The target is the promiscuous Hit-family phosphohydrolase, adenosine phosphoramidase.

Target sequence: MSETIFSKIITGEIPSFKIYENDYVYAFLDISQVTKGHTLLIPKKASANIFETDEETMKHIGVALPKVANAIKKAFNPDGLNIIQNNGEFADQSVFHLHFHLIPRYENDIDGFGYKWETHEDELNDDAKKEIAAQIQAHFE

Starting minibinder sequence: REQYRRLYGAFSQRQLESMLGALREMLAALLALRRKSPGNREINAYTRSVRTIIEVIEELLAEMQ

Folding the sequences together gives this model.
Amino acid sequence: MSETIFSKIITGEIPSFKIYENDYVYAFLDISQVTKGHTLLIPKKASANIFETDEETMKHIGVALPKVANAIKKAFNPDGLNIIQNNGEFADQSVFHLHFHLIPRYENDIDGFGYKWETHEDELNDDAKKEIAAQIQAHFE
Amino acid sequence: REQYRRLYGAFSQRQLESMLGALREMLAALLALRRKSPGNREINAYTRSVRTIIEVIEELLAEMQ
């Protein structure tokens, strides 16, 4: 078992506000509460990020995500929901145990949890886009 | 800190009292772990967050009295 802080939460060595658990996943409240109901869903099998995880783990996560998301929706009736999984410190990953944030969104929330996306489509023609796609496609094994 | 006051200020007195109890148990567990692993960045960061939230909740509850 990796010695992450989330591993200790799964075992109960650190108490948590548990929401959902099965043999493969654990869900609990994020104490920061970016918005009311902010939840973390994590696999019990530790890996640092999306690049190190495996197919079986992600299948269990995939089944659990809608269950937890729907429970949040029913409990708080938010105006929207963000599901975010960060990989690497530059992408704001602070704990190196794969985890999914479920962040309910409410009209007028002021948490600063917005993305500012600037498009660059004017800088790329179709040939450039095809080349970008080909570069990515080349790495599926 | 001011972000925590805004967020936790949305909870009732009863909710805050319940959360305070659970957070104090979390802090006790974190402090015990920190003694065993001094300098662990994850434990230290989580401990700071829990401690700050406890302080904020204590302030909010005092204002309600």
């Amino acid at each position: 078992m990796s010695e992450t802080i989330f591993s200790k939460i799964i075992t109960g060595e650190i108490p948590s506000f548990k929401i959902y658990e099965n043999d493969y996943v654990y869900a609990f409240l994020d104490i920061s509460q970016v918005t009311k109901g902010h939840t973390l869903l994590i696999p019990k099998k530790a890996s640092a990020n999306i690049f190190e995880t495996d197919e079986e783990t992600m299948k269990h996560i995939g089944v659990a995500l809608p269950k937890v998301a729907n429970a949040i929706k029913k409990a708080f009736n938010p105006d929207g929901l963000n599901i975010i999984q960060n990989n690497g410190e530059f992408a704001d990953q602070s704990v190196f145990h794969l985890h999914f944030h479920l962040i309910p969104r409410y009209e007028n929330d002021i948490d600063g949890f917005g993305y500012k996306w600037e498009t660059h489509e004017d800088e790329l023609n179709d040939d450039a886009k095809k080349e970008i796609a080909a570069q990515i496609q080349a790495h599926f094994e | 800190r001011e972000q925590y006051r805004r967020l936790y200020g949305a909870f009732s007195q009863r909710q805050l009292e319940s959360m305070l109890g659970a957070l104090r148990e979390m802090l006790a567990a974190l402090l015990a772990l920190r003694r065993k692993s001094p300098g662990n960045r994850e434990i230290n960061a989580y401990t700071r967050s829990v401690r700050t939230i406890i302080e904020v909740i204590e302030e909010l509850l005092a204002e309600m009295q």

Every structure and every judgement of binding below comes from computation rather than experiment.

## Positions 42 and 46

The main point about tyrosine in place of binder Glu42, with phenylalanine in place of Tyr46, is that the pair weakens the predicted interaction. In the starting design's third helix, Glu42 hydrogen-bonds to the backbone of target Ile5, and Tyr46 rests against target Ile5 and Ile31. The mutant cannot be placed reliably, so its contacts offer no explanation. The starting design remains the template, the best design so far, from which the next mutant is made.

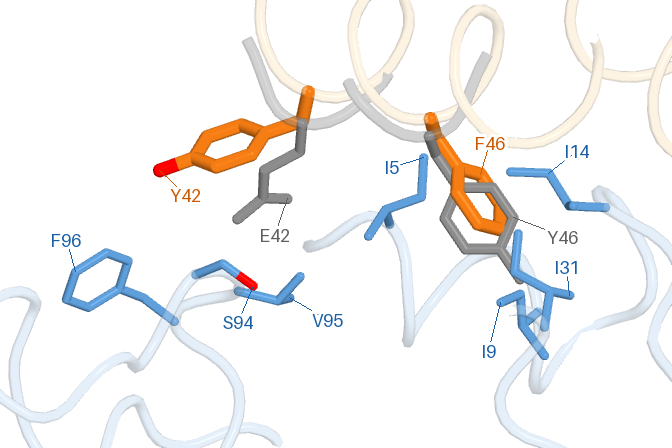
Tyrosine in place of Glu42 and phenylalanine in place of Tyr46 near target Ile5 and Ile31, with old side chains gray, new ones orange and target residues blue. Dashes in these pictures mark polar contacts in a single prediction; the description keeps to bonds found in a majority of the models.

## Positions 42 and 50

In essence, leucine in place of both Glu42 and Val50 pushes predicted binding downward. Binder Val50 only grazes target Ile31, and the mutant's binding geometry is uncertain. A leucine side chain cannot reproduce the glutamate's hydrogen bond, a plausible cost, although the two changes are not separated.

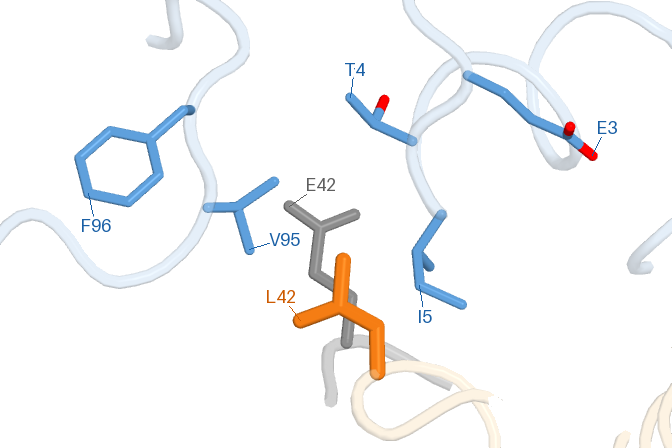
Leucine in place of Glu42 near target Thr4, Ile5 and Phe96.

## Positions 4 and 6

With histidine in place of Tyr4 and phenylalanine in place of Arg6, the binder is predicted to bind much as before. Its contact from position 4 to target Ser32 becomes marginal, and position 6 loses a faint contact with target Asp111. Neither of these first-helix contacts appears to contribute much.

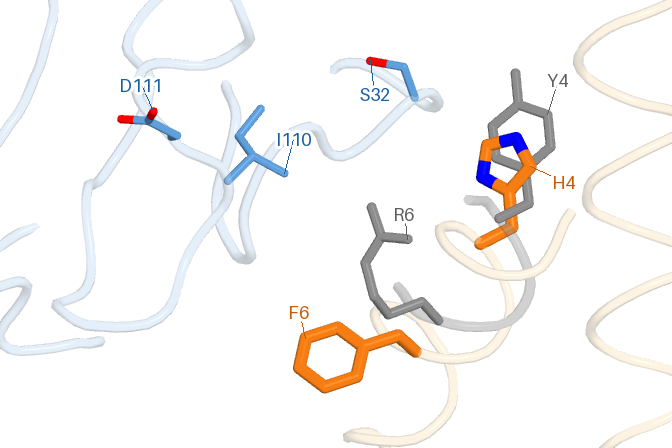
Histidine in place of Tyr4 and phenylalanine in place of Arg6 near target Ser32 and Asp111.

## Position 11

Predicted affinity with tyrosine in place of Phe11 stands level with that of the template. Either ring, projecting from a binder loop, lies against target Lys36. Tyrosine adds hydrogen bonds to target Gln33 and the backbone of Gly37, but these may merely repay the cost of taking polar groups out of water.

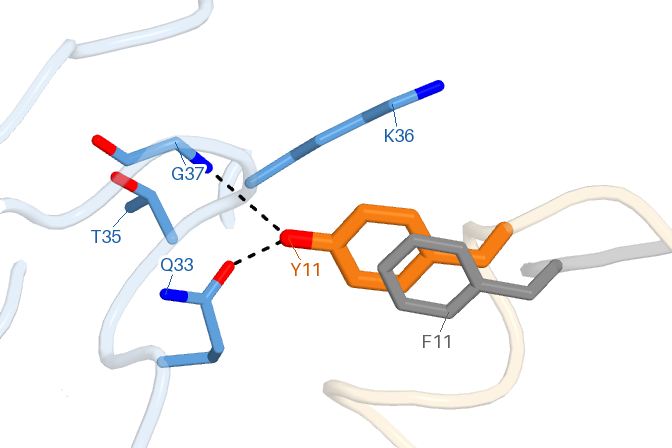
Tyrosine in place of Phe11 near target Gln33, Lys36 and Gly37.

## Positions 4 and 33

Leucine in place of Tyr4, with glutamate in place of Leu33, can be called neutral for predicted binding. Binder Leu4 keeps little of the tyrosine's contact with target Ser32. In the second helix, Glu33 retains packing against target Lys8 and Ile14 and forms a salt bridge with the lysine. It also lies near the negative charge of target Glu13, so attraction and repulsion may cancel.

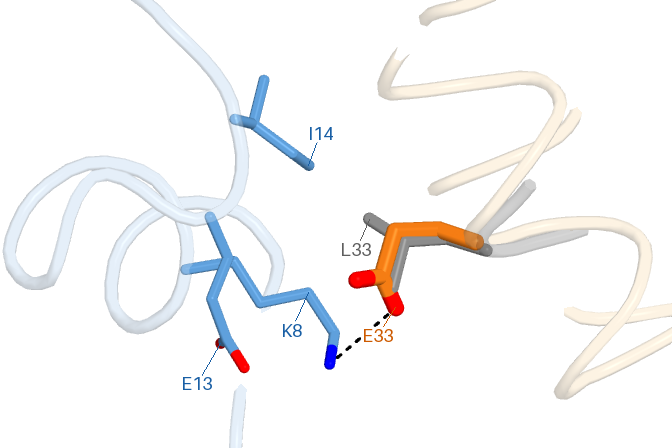
Glutamate in place of Leu33 near target Lys8, Glu13 and Ile14.

## Positions 22 and 23

What matters about glycine in place of Ala22, with phenylalanine in place of Leu23, is that together they strengthen the predicted interaction. Binder Leu23 scarcely reaches target Phe17 and Ile31, whereas Phe23 presses against both. Gly22 gives up most of the alanine's contact with target Phe17. Fuller coverage of this hydrophobic patch by the ring is a likely explanation, though neither change is tested alone. Both enter the template.

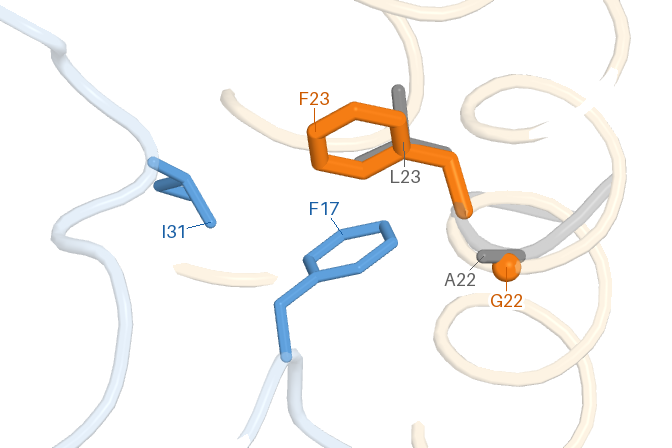
Glycine in place of Ala22 and phenylalanine in place of Leu23 near target Phe17 and Ile31.

## Position 8

Isoleucine in place of Tyr8 essentially moves predicted binding nowhere. Binder Tyr8 hydrogen-bonds to the backbone of target Ile31 and leans on target Gln33, while isoleucine makes no lasting contact. The contacts do not explain why this loss is tolerated, and the template keeps tyrosine.

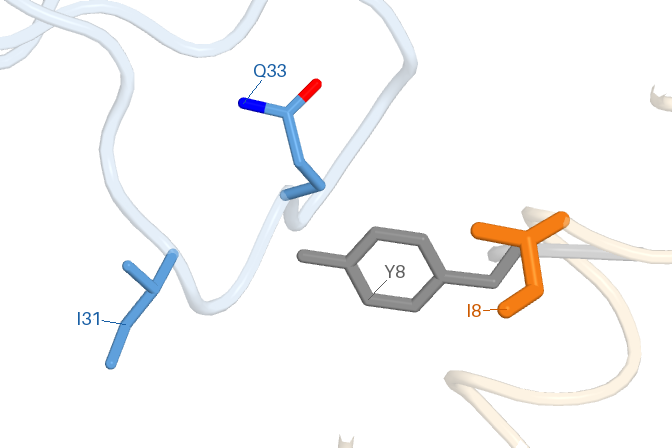
Isoleucine in place of Tyr8 near target Ile31 and Gln33.

## Position 23

Histidine in place of Phe23 yields a design expected to bind the target less well. The new ring still meets target Phe17 but no longer covers target Ile31. This suggests that the patch prefers a larger, less polar ring able to span both residues.

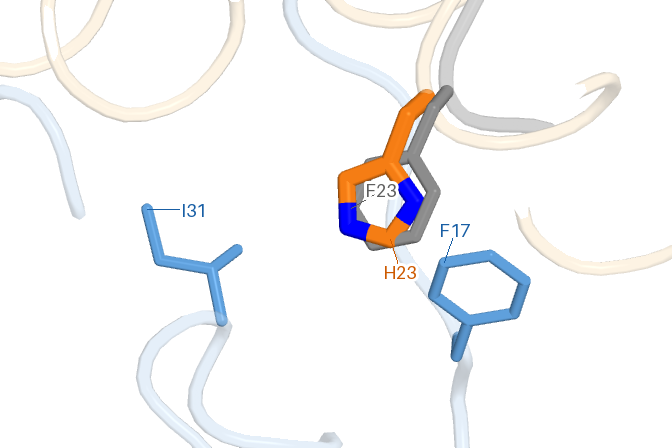
Histidine in place of Phe23 near target Phe17 and Ile31.

## Position 43

With arginine in place of Ile43, computed affinity stands far below that of the template. Binder Ile43 has only a glancing contact with target Ile5, and no dependable complex emerges for the mutant. A long cation may be unwelcome near target Ile5 and Lys8, or may disturb the binder's own helix packing, but both ideas are conjecture.

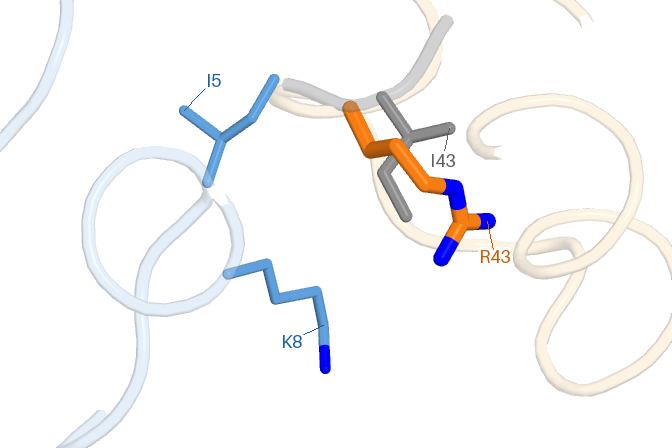
Arginine in place of Ile43 near target Ile5 and Lys8.

## Positions 7 and 49

Valine in place of Leu7, with alanine in place of Ser49, counts as a gain for predicted binding. The contacts do not show why: before and after, binder position 7 sits against target Gln33, and position 49 just brushes target Ile31. Alanine may stabilize the third helix, or valine may fit the target loop better. Both changes are carried forward.

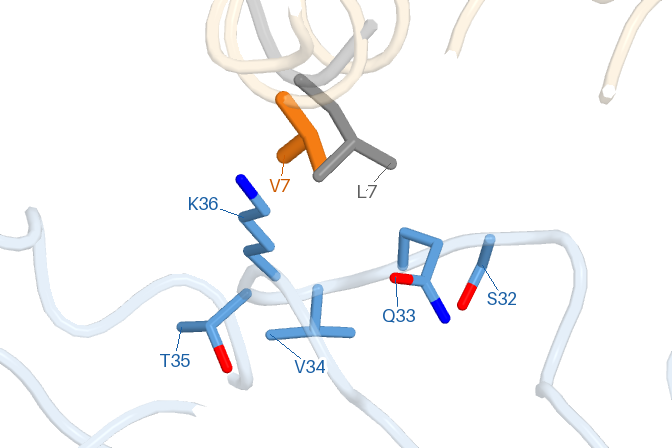
Valine in place of Leu7 near target Gln33 and Val34.

## Position 25

The finding for tryptophan in place of Glu25 is that it leaves the modelled interaction about as strong as before. The indole settles on target Pro15, which the binder's glutamate hardly reaches. Extra packing here seems to offer little, and the change is not kept.

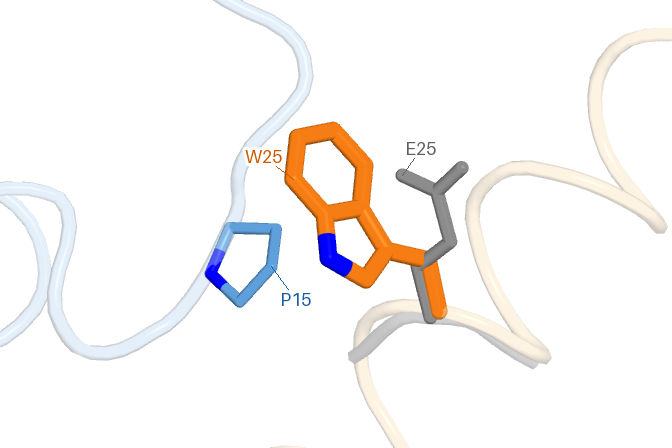
Tryptophan in place of Glu25 near target Pro15.

## Positions 10 and 50

Taken together, asparagine in place of Ala10 and methionine in place of Val50 drive predicted binding down. Both positions start with marginal contacts, and in the mutant binder Asn10 makes a backbone hydrogen bond to target Lys36 while Met50 lies against target Ile31. However, binder Phe23 loses its packing with target Ile31, as does binder Met26 with target Phe17. The new contacts may therefore displace more valuable ones.

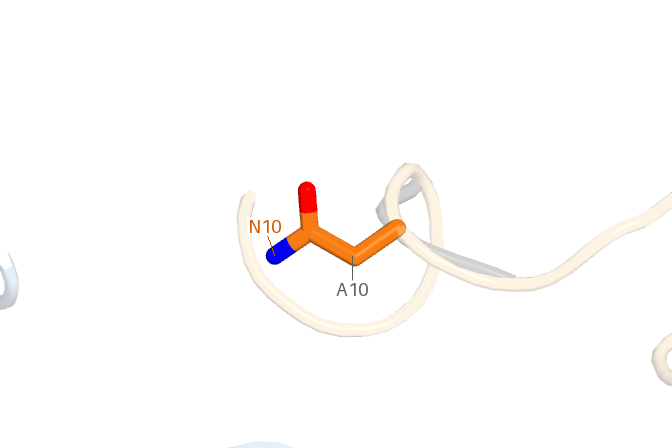
Asparagine in place of Ala10, with no target residue close enough to be drawn.

## Positions 8 and 42

Given isoleucine in place of both Tyr8 and Glu42, the binder is predicted to bind far worse. Binder Ile8 again loses the tyrosine's contacts, and Ile42 touches target Ile5 without bonding to its backbone. New packing between binder Val7 and target Thr35 does not compensate. Because Ile8 alone is tolerated in an earlier template, the lost hydrogen bond at position 42 is the likelier cause.

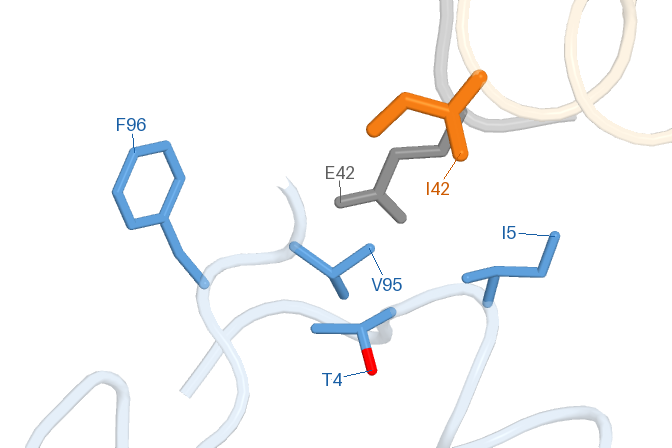
Isoleucine in place of Glu42 near target Thr4, Ile5 and Val95.

## Positions 7 and 23

Modelled affinity with phenylalanine in place of Val7 and isoleucine in place of Phe23 falls far below the template's. In the template, Val7 meets target Gln33 and Phe23 spans target Phe17 and Ile31, but the mutant has no trustworthy placement. Added bulk at position 7, the missing ring at 23, or both could be responsible.

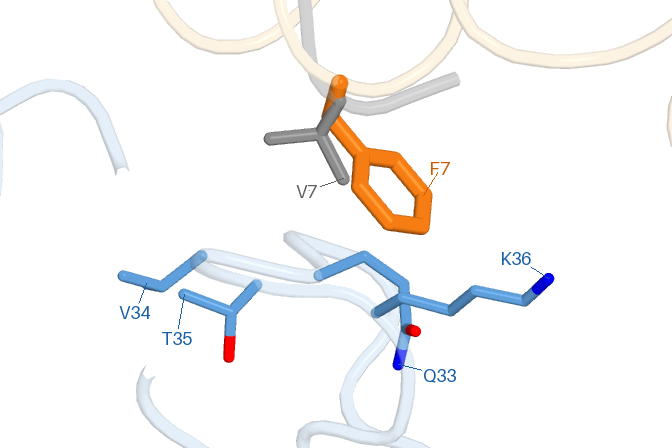
Phenylalanine in place of Val7 near target Gln33, Val34 and Thr35.

## Position 6

Tryptophan in place of Arg6 is best described as neutral for predicted binding. In this template binder Arg6 lies along target Ile110, whereas tryptophan contacts target Asp109. One peripheral contact apparently substitutes for another, and arginine stays.

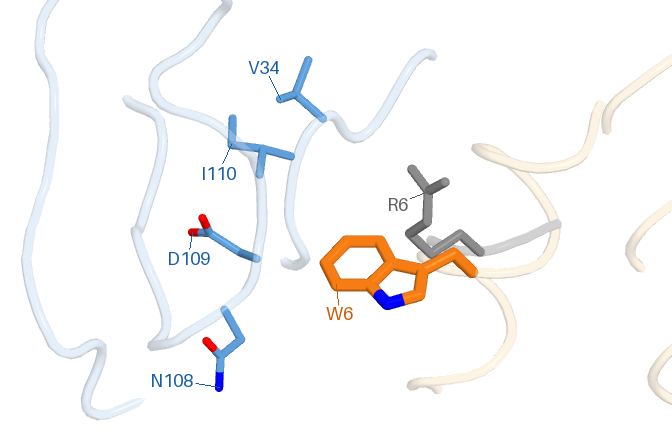
Tryptophan in place of Arg6 near target Asp109 and Ile110.

## Position 7

The key result for proline in place of Val7 is that it strengthens the predicted interaction. Proline preserves the contact with target Gln33, and binder Ala10 now rests against target Lys36. Although proline usually disrupts helices, its constrained backbone may here adjust the end of the first helix to suit the target loop. Pro7 joins the template.

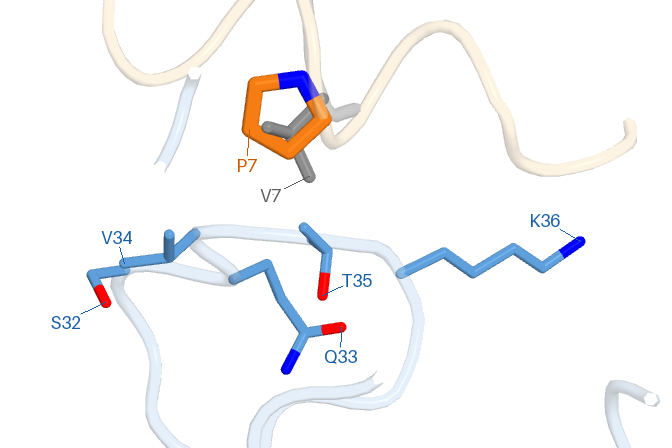
Proline in place of Val7 near target Gln33 and Lys36.

## Positions 7 and 46

On balance, threonine in place of Pro7 and valine in place of Tyr46 lower predicted binding. Binder Thr7 keeps the contact with target Gln33, bonds to its backbone and also reaches target Val34. Against this, the shorter Val46 retains target Ile5 but loses Ile31, and binder Tyr4 and Ala10 lose their packing with target Ser32 and Lys36, respectively. These losses seem to outweigh the new bond, though neither change can be singled out.

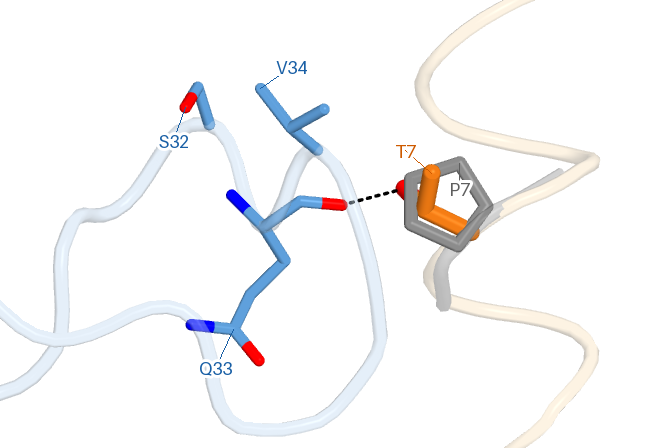
Threonine in place of Pro7 near target Ser32, Gln33 and Val34.

## Positions 42 and 53

Isoleucine in place of Glu42 and methionine in place of Ile53 give a binder expected to hold the target far more weakly. Binder Ile42 again touches target Ile5 without the hydrogen bond, and Met53 only skims target Ile31, where Ile53 fits closely. Both may contribute, but the result agrees with every other mutant lacking Glu42.

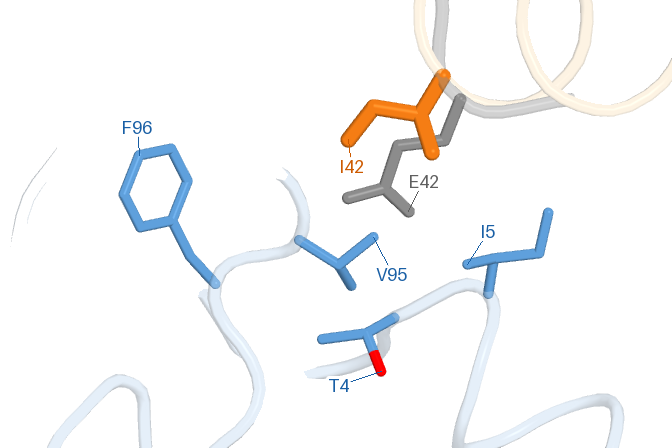
Isoleucine in place of Glu42 near target Ile5, Val95 and Phe96.

## Position 11 revisited

Predicted affinity with asparagine in place of Phe11 stands below that of the template. The small amide hardly reaches target Lys36, and binder Ala10 also loses its packing there. Since tyrosine is tolerated in an earlier template, an aromatic face along the lysine's aliphatic stem appears to be what counts.

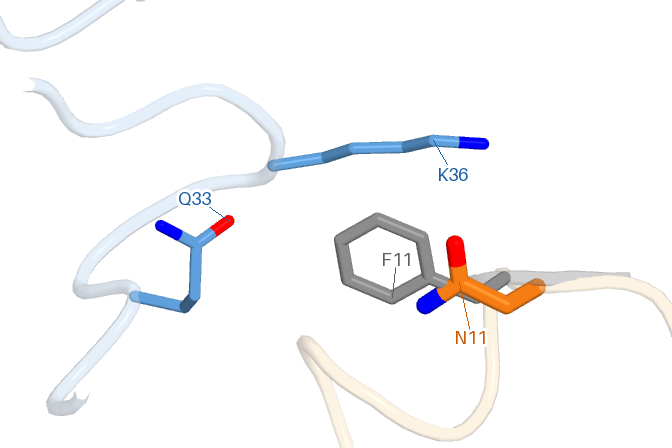
Asparagine in place of Phe11 near target Gln33 and Lys36.

## The final design and the target's preferences

The best design of the series is the template established by the proline mutant, and its predicted binding is far better than that of the start. It carries proline in place of Leu7, glycine in place of Ala22, phenylalanine in place of Leu23 and alanine in place of Ser49.

Final sequence: REQYRRPYGAFSQRQLESMLGGFREMLAALLALRRKSPGNREINAYTRAVRTIIEVIEELLAEMQ

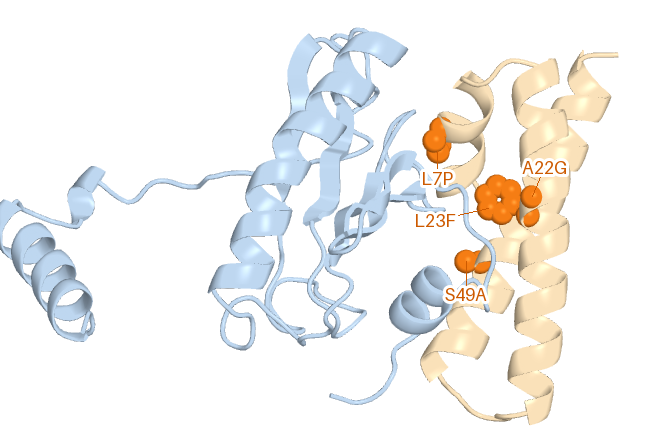
The final complex, with the target pale blue, the binder pale orange and the side chains that differ from the start as orange spheres.

The predictions favor a binder that covers target Phe17 and Ile31 with well-fitted hydrophobic side chains. Binder Phe23 and Met26 span both, supported by Met19 on the phenylalanine and by Tyr46 and Ile53 on the isoleucine. Binder Ala29, Leu30 and Leu33 extend this surface over target Pro15, Ile14 and Lys8. Glutamate is favored at binder position 42, where it hydrogen-bonds to the backbone of target Ile5: every mutant replacing it fares worse, although each carries a second change. Along the target loop from Gln33 to Lys36, the preference is for proline at binder position 7 and an aromatic ring at 11.

The predictions argue against histidine at binder position 23, asparagine at 11 and arginine at 43. Less certainly, since the evidence comes from paired changes, they also disfavor losing the ring at 23 or 46 and enlarging Val50. Added hydrogen bonds, a salt bridge or extra packing at the margins bring no evident benefit, so the favored designs are those that preserve the hydrophobic center and the glutamate's bond to the target backbone.